How does an antibody grip a surface where oily and charged side chains sit side by side? Our site, on the RNA polymerase sigma factor SigZ from Cesiribacter andamanensis, is mostly helical and mixes leucines and alanines with glutamates, glutamines and arginines. A binder has to cover the hydrocarbon without stranding polar groups away from water.

Here is the target: MPPEQRLAVCLAEMLQLLPEGDRLPLQWADLEGLPQEEVARRLNMSLSGAKSRIQRARIKLRQQLEECCTVALDSGGKITDYYPKKGC

And here is the starting antibody Fv: VH: QVQLVQSGAEVRKPGASVTVSCKTSGYTFNRHAYVWVRQAPGQGLEWMGVIIPGDGKTYFAQKFKGRVTLTRDTSTSTVFMELSSLRSDDTAIYYCARGAYFEFPDLNLFNLLFWGQGTLVTVSS VL: DIVMTQSPLSLPVTPGEAASISCRSSQSLLYSKGSKFLDWYLQKPGQSPQLLIYLNFIQFTGVPHRFSGSGSGTEFTLKISRVEAEDVGVYYCMQSLKGVTFGQGTKVEIK

Structure prediction before any mutation:
């Protein structure tokens, strides 16, 4: 299996730790791939507001990933595996 | 709205090849993985393989290695599935489906969120 | 390969009643903190399959709340709290931890 599949578990776990206001925009925009215009409509906000909300949520998710998940790389920098750090 | 539109029905003789296309719209083509699944008449779903258009990487079910080729054309947002050395038991509806994509950290998932309408391929002598 | 075994294979239901579909994997789907590589699909008569539940318990947008997924390890369940006539069709579980494998399907029909 591609190692990207295993990071999906780590991402899904970290996504569930986010407040709903951050989780839903990411679930819709990234996980489900809806257009940002549709995400804006569901959040009842402007397109620019929705883009900002999505960007901030991605930063929070990245912080969770960096704290709790480790990415294994090969000598060429290609991702080879993902696993949770101890204590998460 | 996400749409996956597949090419029309095909009839082939045993030993021939067939190509089914799947044209995408509504989202950026290169972001998502595209999966092929088939369903023989009256049977369940059978996974065949996946292509990730961004880098063109492919992965196949062991049963289909050597007979299935997956390609993409980014200029037309289309993925293609070619099945060679056809047998009568390859008669099935062939579906393309789109997997999930996480922009950060640029990750594809093989959860099949959207499906094409299916393409009937009939293999008969 | 991981074999996915569904039960029951046929499930006649009365509208308004609850229904439950089981999916068992031949190997544990537990990875990291959970079993996330499990999806549920519905194929209504004459239609393409549609995603209902992904990552074991997340409803795809637009799927009614009466559908829920649960389970871990080798045992997974899709529940329909109050079956409606539009819920008829064949339900498939799918694992994607090691390769991709579908269950054989559970046909739900109104009795």
């Amino acid at each position: 299996m591609p190692p990207e599949q295993r990071l999906a578990v780590c991402l899904a776990e970290m996504l569930q730790l986010l407040p709903e206001g951050d989780r839903l925009p990411l679930q819709w925009a990234d996980l489900e791939g809806l257009p940002q215009e549709e995400v804006a409509r569901r959040l009842n906000m402007s397109l620019s507001g929705a883009k900002s909300r999505i960007q901030r949520a991605r930063i929070k998710l990245r912080q969770q990933l960096e704290e709790c998940c480790t990415v294994a790389l090969d000598s060429g920098g290609k991702i080879t595996d993902y696993y949770p750090k101890k204590g998460c | 709205q996400v749409q996956l539109v597949q090419s029309g029905a095909e009839v082939r003789k045993p030993g021939a090849s067939v190509t089914v296309s799947c044209k995408t719209s509504g989202y950026t083509f290169n972001r998502h993985a595209y999966v092929w699944v088939r369903q023989a008449p009256g049977q369940g779903l059978e996974w065949m393989g996946v292509i990730i258009p961004g880098d063109g990487k492919t992965y196949f079910a062991q049963k289909f290695k050597g007979r299935v080729t997956l390609t993409r054309d980014t200029s037309t947002s289309t993925v293609f599935m070619e099945l060679s050395s056809l047998r009568s038991d390859d008669t099935a509806i062939y579906y393309c489906a789109r997997g999930a994509y996480f922009e950060f950290p640029d990750l594809n998932l093989f959860n099949l969120l959207f499906w094409g309408q299916g393409t009937l391929v009939t293999v008969s002598s | 390969d991981i074999v996915m075994t569904q039960s029951p294979l046929s499930l006649p239901v009365t509208p308004g009643e609850a229904a439950s579909i089981s999916c068992r994997s031949s190997q544990s789907l537990l990875y990291s903190k959970g079993s996330k590589f499990l999806d549920w699909y519905l194929q209504k008569p004459g239609q393409s399959p549609q995603l209902l539940i992904y990552l074991n318990f997340i409803q795809f947008t637009g799927v009614p709340h009466r559908f829920s997924g649960s389970g871990s390890g080798t045992e997974f369940t899709l529940k329909i709290s109050r079956v409606e006539a539009e819920d008829v069709g064949v339900y498939y579980c799918m694992q994607s931890l090691k390769g991709v494998t579908f269950g054989q399907g559970t046909k739900v029909e109104i009795k």

Every structure and binding effect we discuss is predicted by computation, not measured. Antibody residues carry HC or LC, for heavy or light chain, and are numbered sequentially along each; unlabelled residues are the target's. In each round, a script alters the working design, our best so far.

## Round 1: HC 101

We begin in CDR-H3 with Y to N at HC position 101, where the tyrosine only grazes D30 and L31. Predicted affinity falls. The variant has no reliable pose to inspect, but perhaps the tyrosine supports the loop's shape. We keep the starting design.

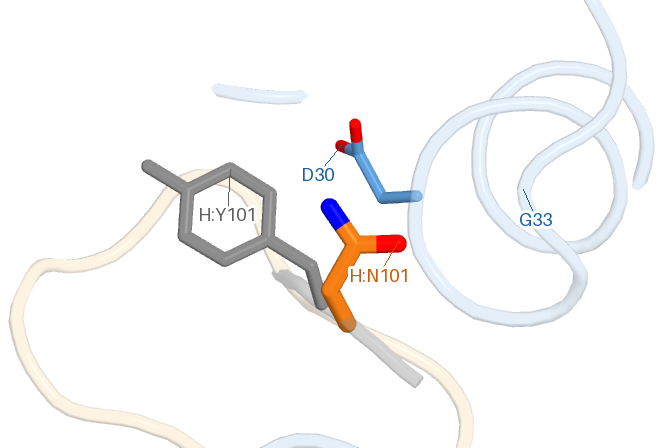
HC Y to N at position 101 near D30 and G33, with the old side chain gray, the new one orange and target residues blue. Here and below, any dashes link polar atoms that lie close in one sampled model; the text counts only contacts that most of the models share.

## Round 2: HC 105

Next comes P to I at HC position 105, a CDR-H3 proline resting on L7 and L11. The modelled interface improves, and this becomes the working design. Isoleucine touches the same leucines, while HC F104 shifts from R62 to R58 and L61, and HC E103 loses its salt bridge to R58. Removing proline's constraint may let the loop settle better against the hydrophobic surface.

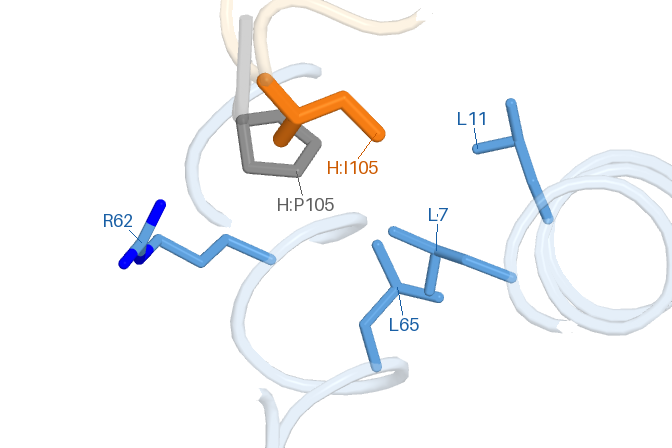
HC P to I at position 105, with L7, L11, R62 and L65.

## Round 3: LC 60

In CDR-L2 we try F to M at LC position 60, whose ring lies against E32. Predicted affinity holds steady, so phenylalanine stays. Methionine makes the same contact, suggesting that it needs no aromatic ring.

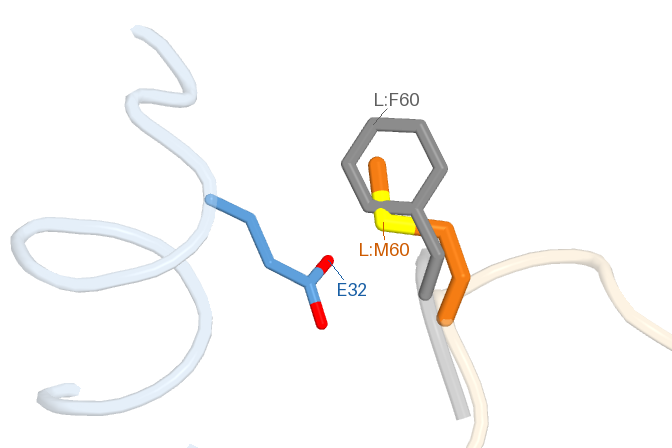
LC F to M at position 60, beside E32.

## Round 4: HC 105

Now take I to F at HC position 105, replacing the isoleucine on L7 and L11. Predicted binding is essentially unchanged, and we retain isoleucine. The ring keeps L11 and trades L7 for L61 and R62, while HC F104 loses L61. The larger residue seems merely to redistribute the packing.

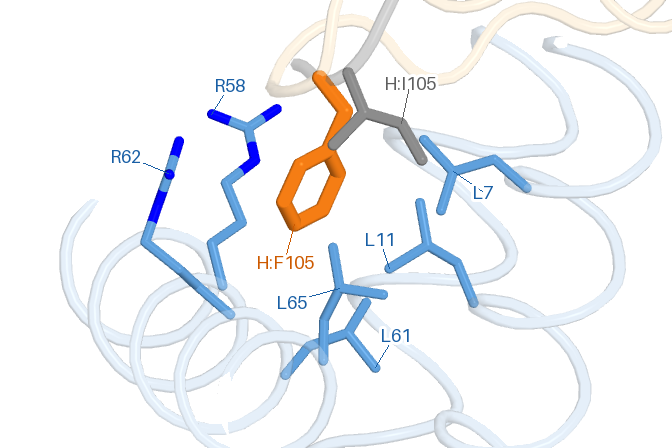
HC I to F at position 105, among L7, L11, R58, L61, R62 and L65.

## Round 5: LC 37 and 60

Here we make F to Y at both LC positions 37 and 60. The first ring, in CDR-L1, covers M1, Q5, A8 and V9; the second meets E32. The pair is predicted to weaken binding and is dropped. LC Y37 hydrogen-bonds to the backbone of Q5 and R6 but loses M1 and A8, while LC Y60 stays on E32. Burying a hydroxyl may cost more than it returns, though either substitution could be responsible.

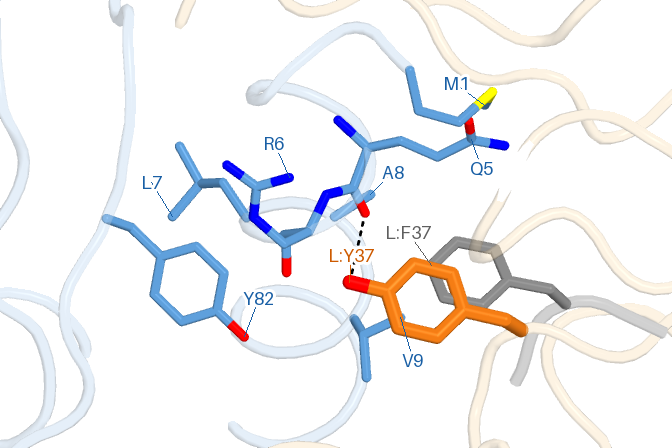
LC F to Y at position 37, with M1, Q5, R6, L7, A8, V9 and Y82.

## Round 6: HC 103 and 114

This round combines E to R at HC position 103 with F to K at HC position 114. The old CDR-H3 residues just brush D30 and E32, respectively. The modelled interface is about as good as before, and neither is adopted. HC R103 still only skims D30, and HC K114 finds no lasting partner. Opposite charges apparently offer little when they scarcely meet.

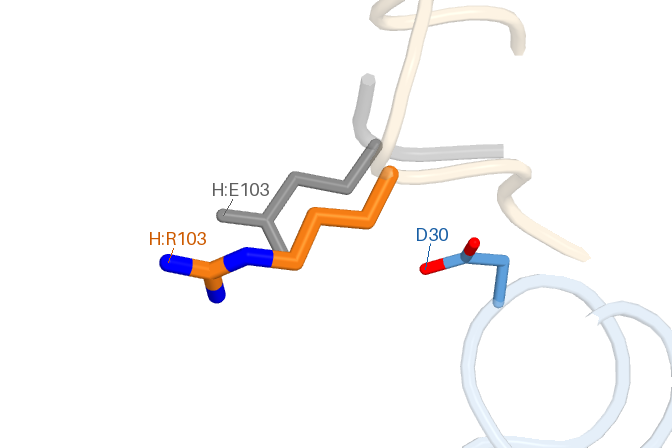
HC E to R at position 103, near D30.

## Round 7: HC 107 and 109

Staying in CDR-H3, we pair L to P at HC position 107 with L to Q at HC position 109. The first leucine sits on E4 and A8; the second lightly touches A8 and L31. Predicted affinity falls sharply, and both leucines stay. No dependable pose emerges. Proline could distort the loop, and glutamine could suit the nonpolar surface poorly; we cannot separate the two.

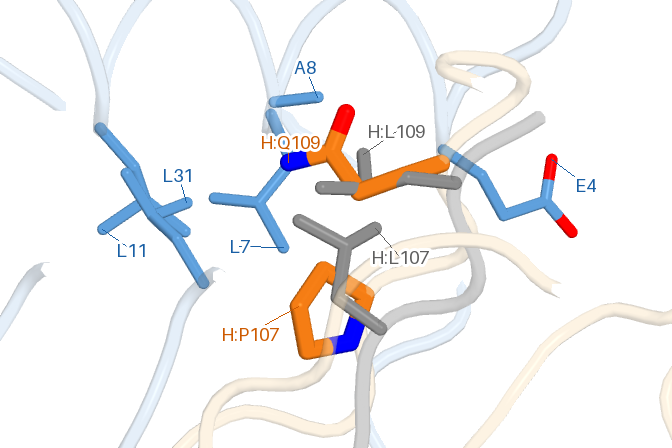
HC L to P at position 107 and L to Q at position 109, with E4, L7, A8, L11 and L31.

## Round 8: HC 101 and LC 60

Consider Y to F at HC position 101, which grazes D30 and L31, together with F to W at LC position 60, which contacts E32. The combination is predicted to diminish binding, so we set it aside. With the pose uncertain, we cannot tell whether the missing hydroxyl, the bulkier ring or both matter.

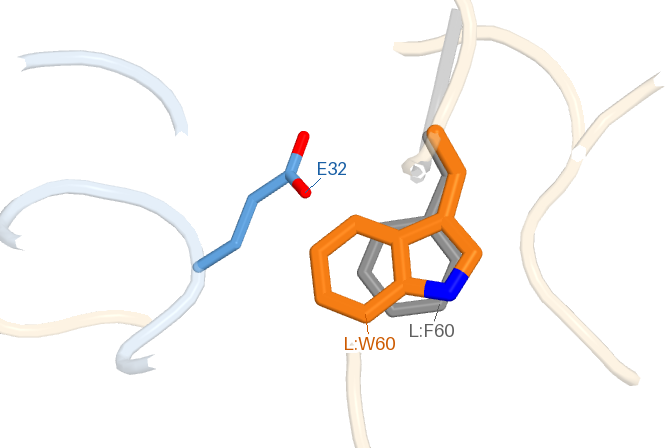
LC F to W at position 60 beside E32, with the variant laid onto the earlier design's pose.

## Round 9: HC 102

We turn to F to R at HC position 102, a CDR-H3 ring nestled among L11, D30, L31 and L61. The modelled interface deteriorates severely, and phenylalanine remains. There is no trustworthy pose, but a charge among three leucines would probably be costly, even with D30 nearby.

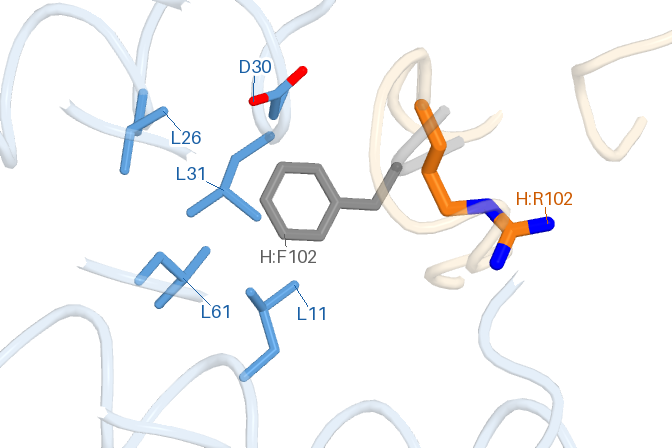
HC F to R at position 102, amid L11, L26, D30, L31 and L61.

## Round 10: LC 31

In CDR-L1, Y to V at LC position 31 replaces a ring touching M1, R6 and V9. Predicted affinity hardly moves, and we keep tyrosine. Valine retains M1 and V9, so the lost R6 contact appears dispensable.

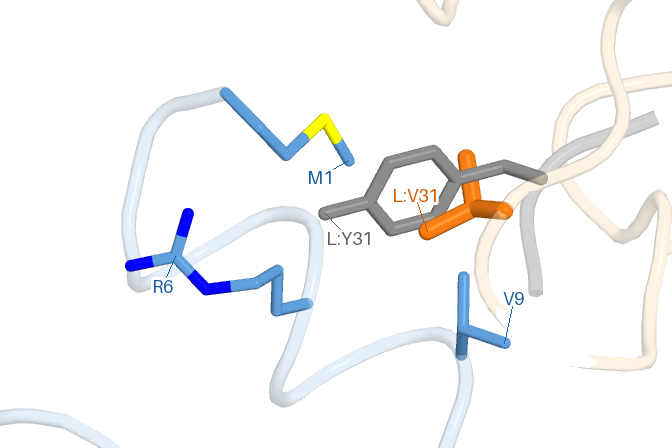
LC Y to V at position 31, with M1, R6 and V9.

## Round 11: HC 57

Over in CDR-H2, K to R at HC position 57 changes a lysine with no consistent target contact. Predicted binding stays level, leaving the working design as it is. Arginine does form a salt bridge with E4, but at the rim, competition from water may cancel the benefit.

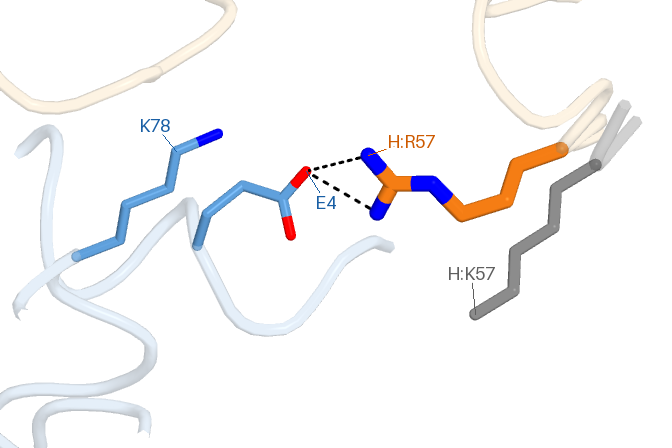
HC K to R at position 57, with E4 and K78.

## Round 12: LC 37

Now we try F to W at LC position 37, the ring over M1, Q5, A8 and V9. This is predicted to weaken binding and is not kept. Tryptophan holds A8 and V9 and reaches A12, but gives up M1 and Q5. Phenylalanine's size seems to fit this stretch of helix better.

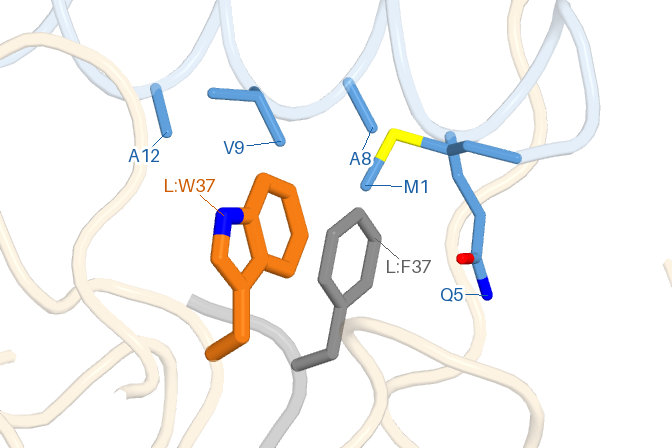
LC F to W at position 37, against M1, Q5, A8, V9 and A12.

## Round 13: HC 109 and LC 31

We couple L to F at HC position 109, in glancing contact with A8 and L31, to Y to L at LC position 31, on M1, R6 and V9. Predicted affinity falls, and we discard both. HC F109 presses on A8, L11 and L31, while LC L31 keeps only V9, and LC Q59 loses its backbone hydrogen bond to Q27. Crowding by the ring or the loss of M1 might be responsible.

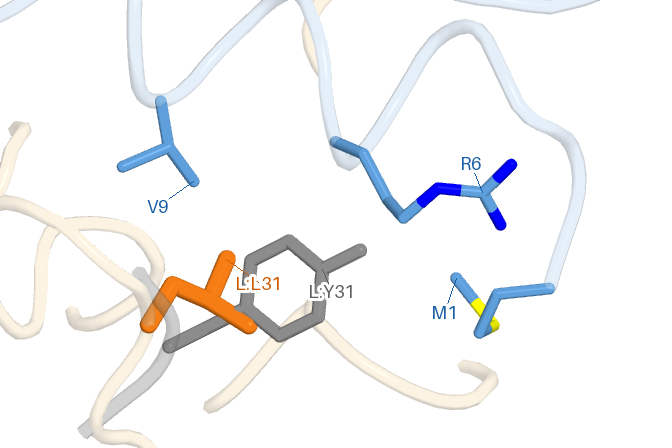
LC Y to L at position 31, with M1, R6 and V9.

## Round 14: HC 110

Back in CDR-H3 comes F to R at HC position 110, where the working design's ring makes no sustained target contact. The substitution is predicted to boost binding greatly, and we carry it forward. Arginine lies against Q5; elsewhere, HC F102 gains L26, HC L109 settles on A8, and LC S32 hydrogen-bonds to E13. A long polar side chain plausibly suits this spot better than an idle ring, though the contacts do not fully explain so large an effect.

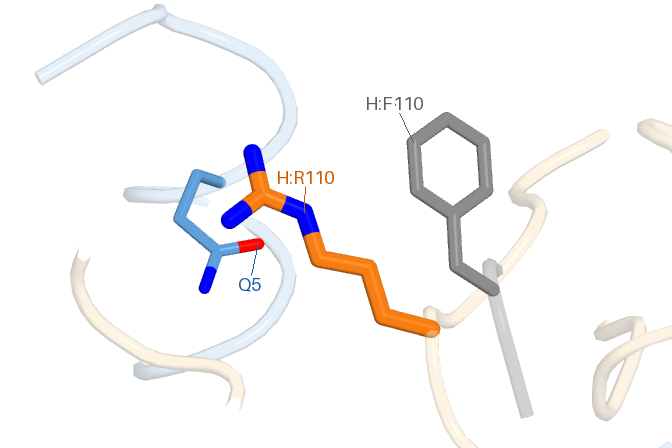
HC F to R at position 110, beside Q5.

## Round 15: LC 60 and 61

In CDR-L2 we combine F to Y at LC position 60, on E32, with T to I at LC position 61, which hydrogen-bonds to W28 and E32. The modelled interface deteriorates, so neither stays. Tyrosine still meets E32. Isoleucine contacts W28, E32, L34 and R42 and keeps the backbone bond to E32, but cannot make threonine's side-chain hydrogen bonds. That loss is a plausible cause, although the tyrosine may contribute.

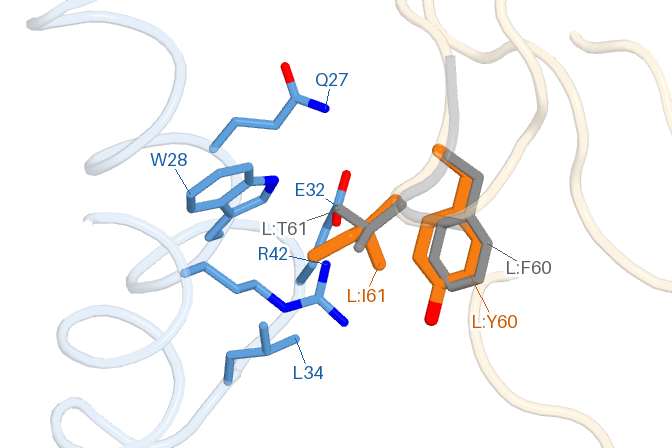
LC T to I at position 61 and F to Y at position 60, with Q27, W28, E32, L34 and R42.

## Round 16: HC 104

Take F to V at HC position 104, a CDR-H3 ring spanning R58, L61 and R62. Predicted affinity falls steeply, and we keep the ring. Valine still touches both arginines and adds a backbone hydrogen bond to R62, but misses L61. Nearby, HC F102 loses L26 and HC Y101 its backbone bond to L31. Valine is probably too short to anchor the loop here.

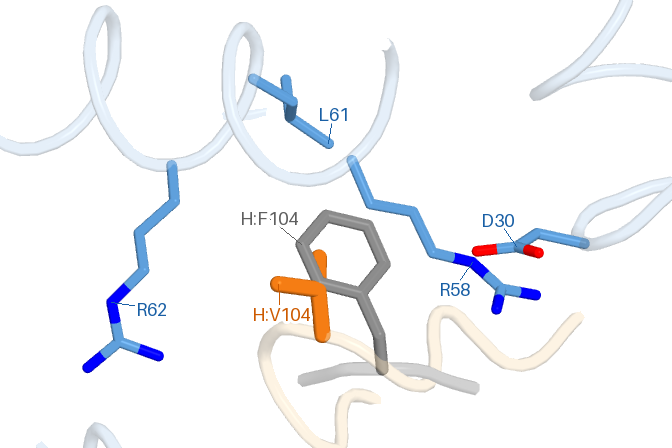
HC F to V at position 104, with D30, R58, L61 and R62.

## Round 17: LC 36 and 60

Here K to F at LC position 36 joins F to H at LC position 60. The CDR-L1 lysine lies along A12 and E13 and hydrogen-bonds to Q16; the phenylalanine meets E32. Together they are predicted to strengthen binding, and both enter the working design. LC F36 lies across A12, E13 and Q16, LC H60 stays on E32, and HC R110 gains a hydrogen bond to Q5. The new phenylalanine may cover the helix better, and histidine may suit its acidic neighbour, but neither was tested alone.

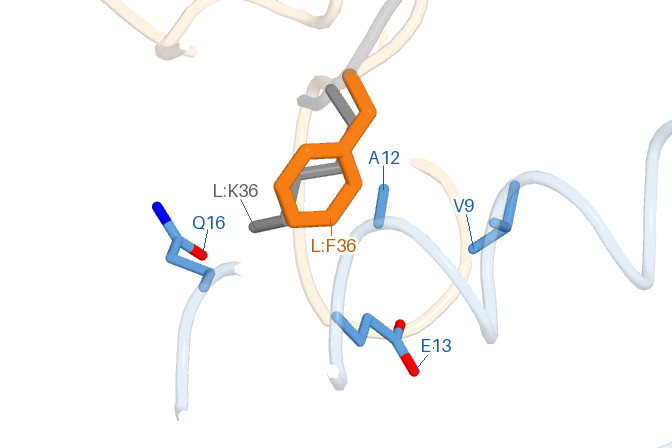
LC K to F at position 36, with V9, A12, E13 and Q16.

## What this target wants

Our best design carries HC I105, HC R110, LC F36 and LC H60. Its modelled interface is confident, and its predicted affinity is far above the start's.

Its sequence is: VH: QVQLVQSGAEVRKPGASVTVSCKTSGYTFNRHAYVWVRQAPGQGLEWMGVIIPGDGKTYFAQKFKGRVTLTRDTSTSTVFMELSSLRSDDTAIYYCARGAYFEFIDLNLRNLLFWGQGTLVTVSS VL: DIVMTQSPLSLPVTPGEAASISCRSSQSLLYSKGSFFLDWYLQKPGQSPQLLIYLNFIQHTGVPHRFSGSGSGTEFTLKISRVEAEDVGVYYCMQSLKGVTFGQGTKVEIK

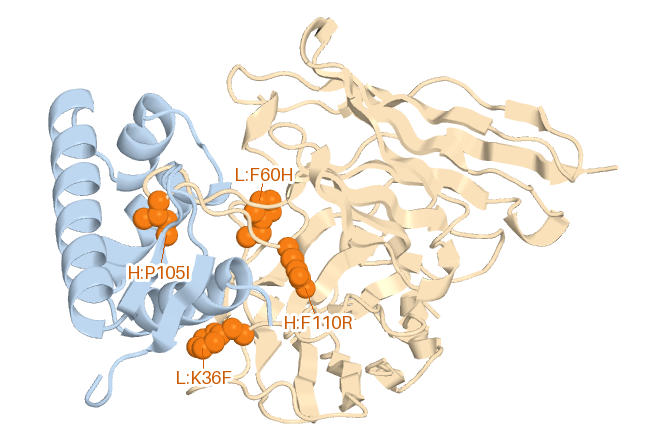
The whole final complex, with the target pale blue, the binder pale orange and side chains that differ from the start as orange spheres.

The predictions favor a hydrophobic CDR-H3 core: phenylalanine at HC 102 among L11, L31 and L61, another at HC 104 against R58 and L61, and isoleucine or phenylalanine at HC 105 on L11. They support keeping HC Y101 and, on evidence from paired substitutions, the leucines at HC 107 and 109. Beside Q5, they strongly prefer arginine to phenylalanine at HC 110.

On the light chain, they favor phenylalanine at LC 37 over Q5 and V9, probably threonine at LC 61 for its hydrogen bonds to W28 and E32, and LC F36 together with LC H60.

They argue against a charge at HC 102, a small residue at HC 104 and a larger ring at LC 37. Adding a peripheral salt bridge, or simply more contacts, does not by itself raise predicted affinity.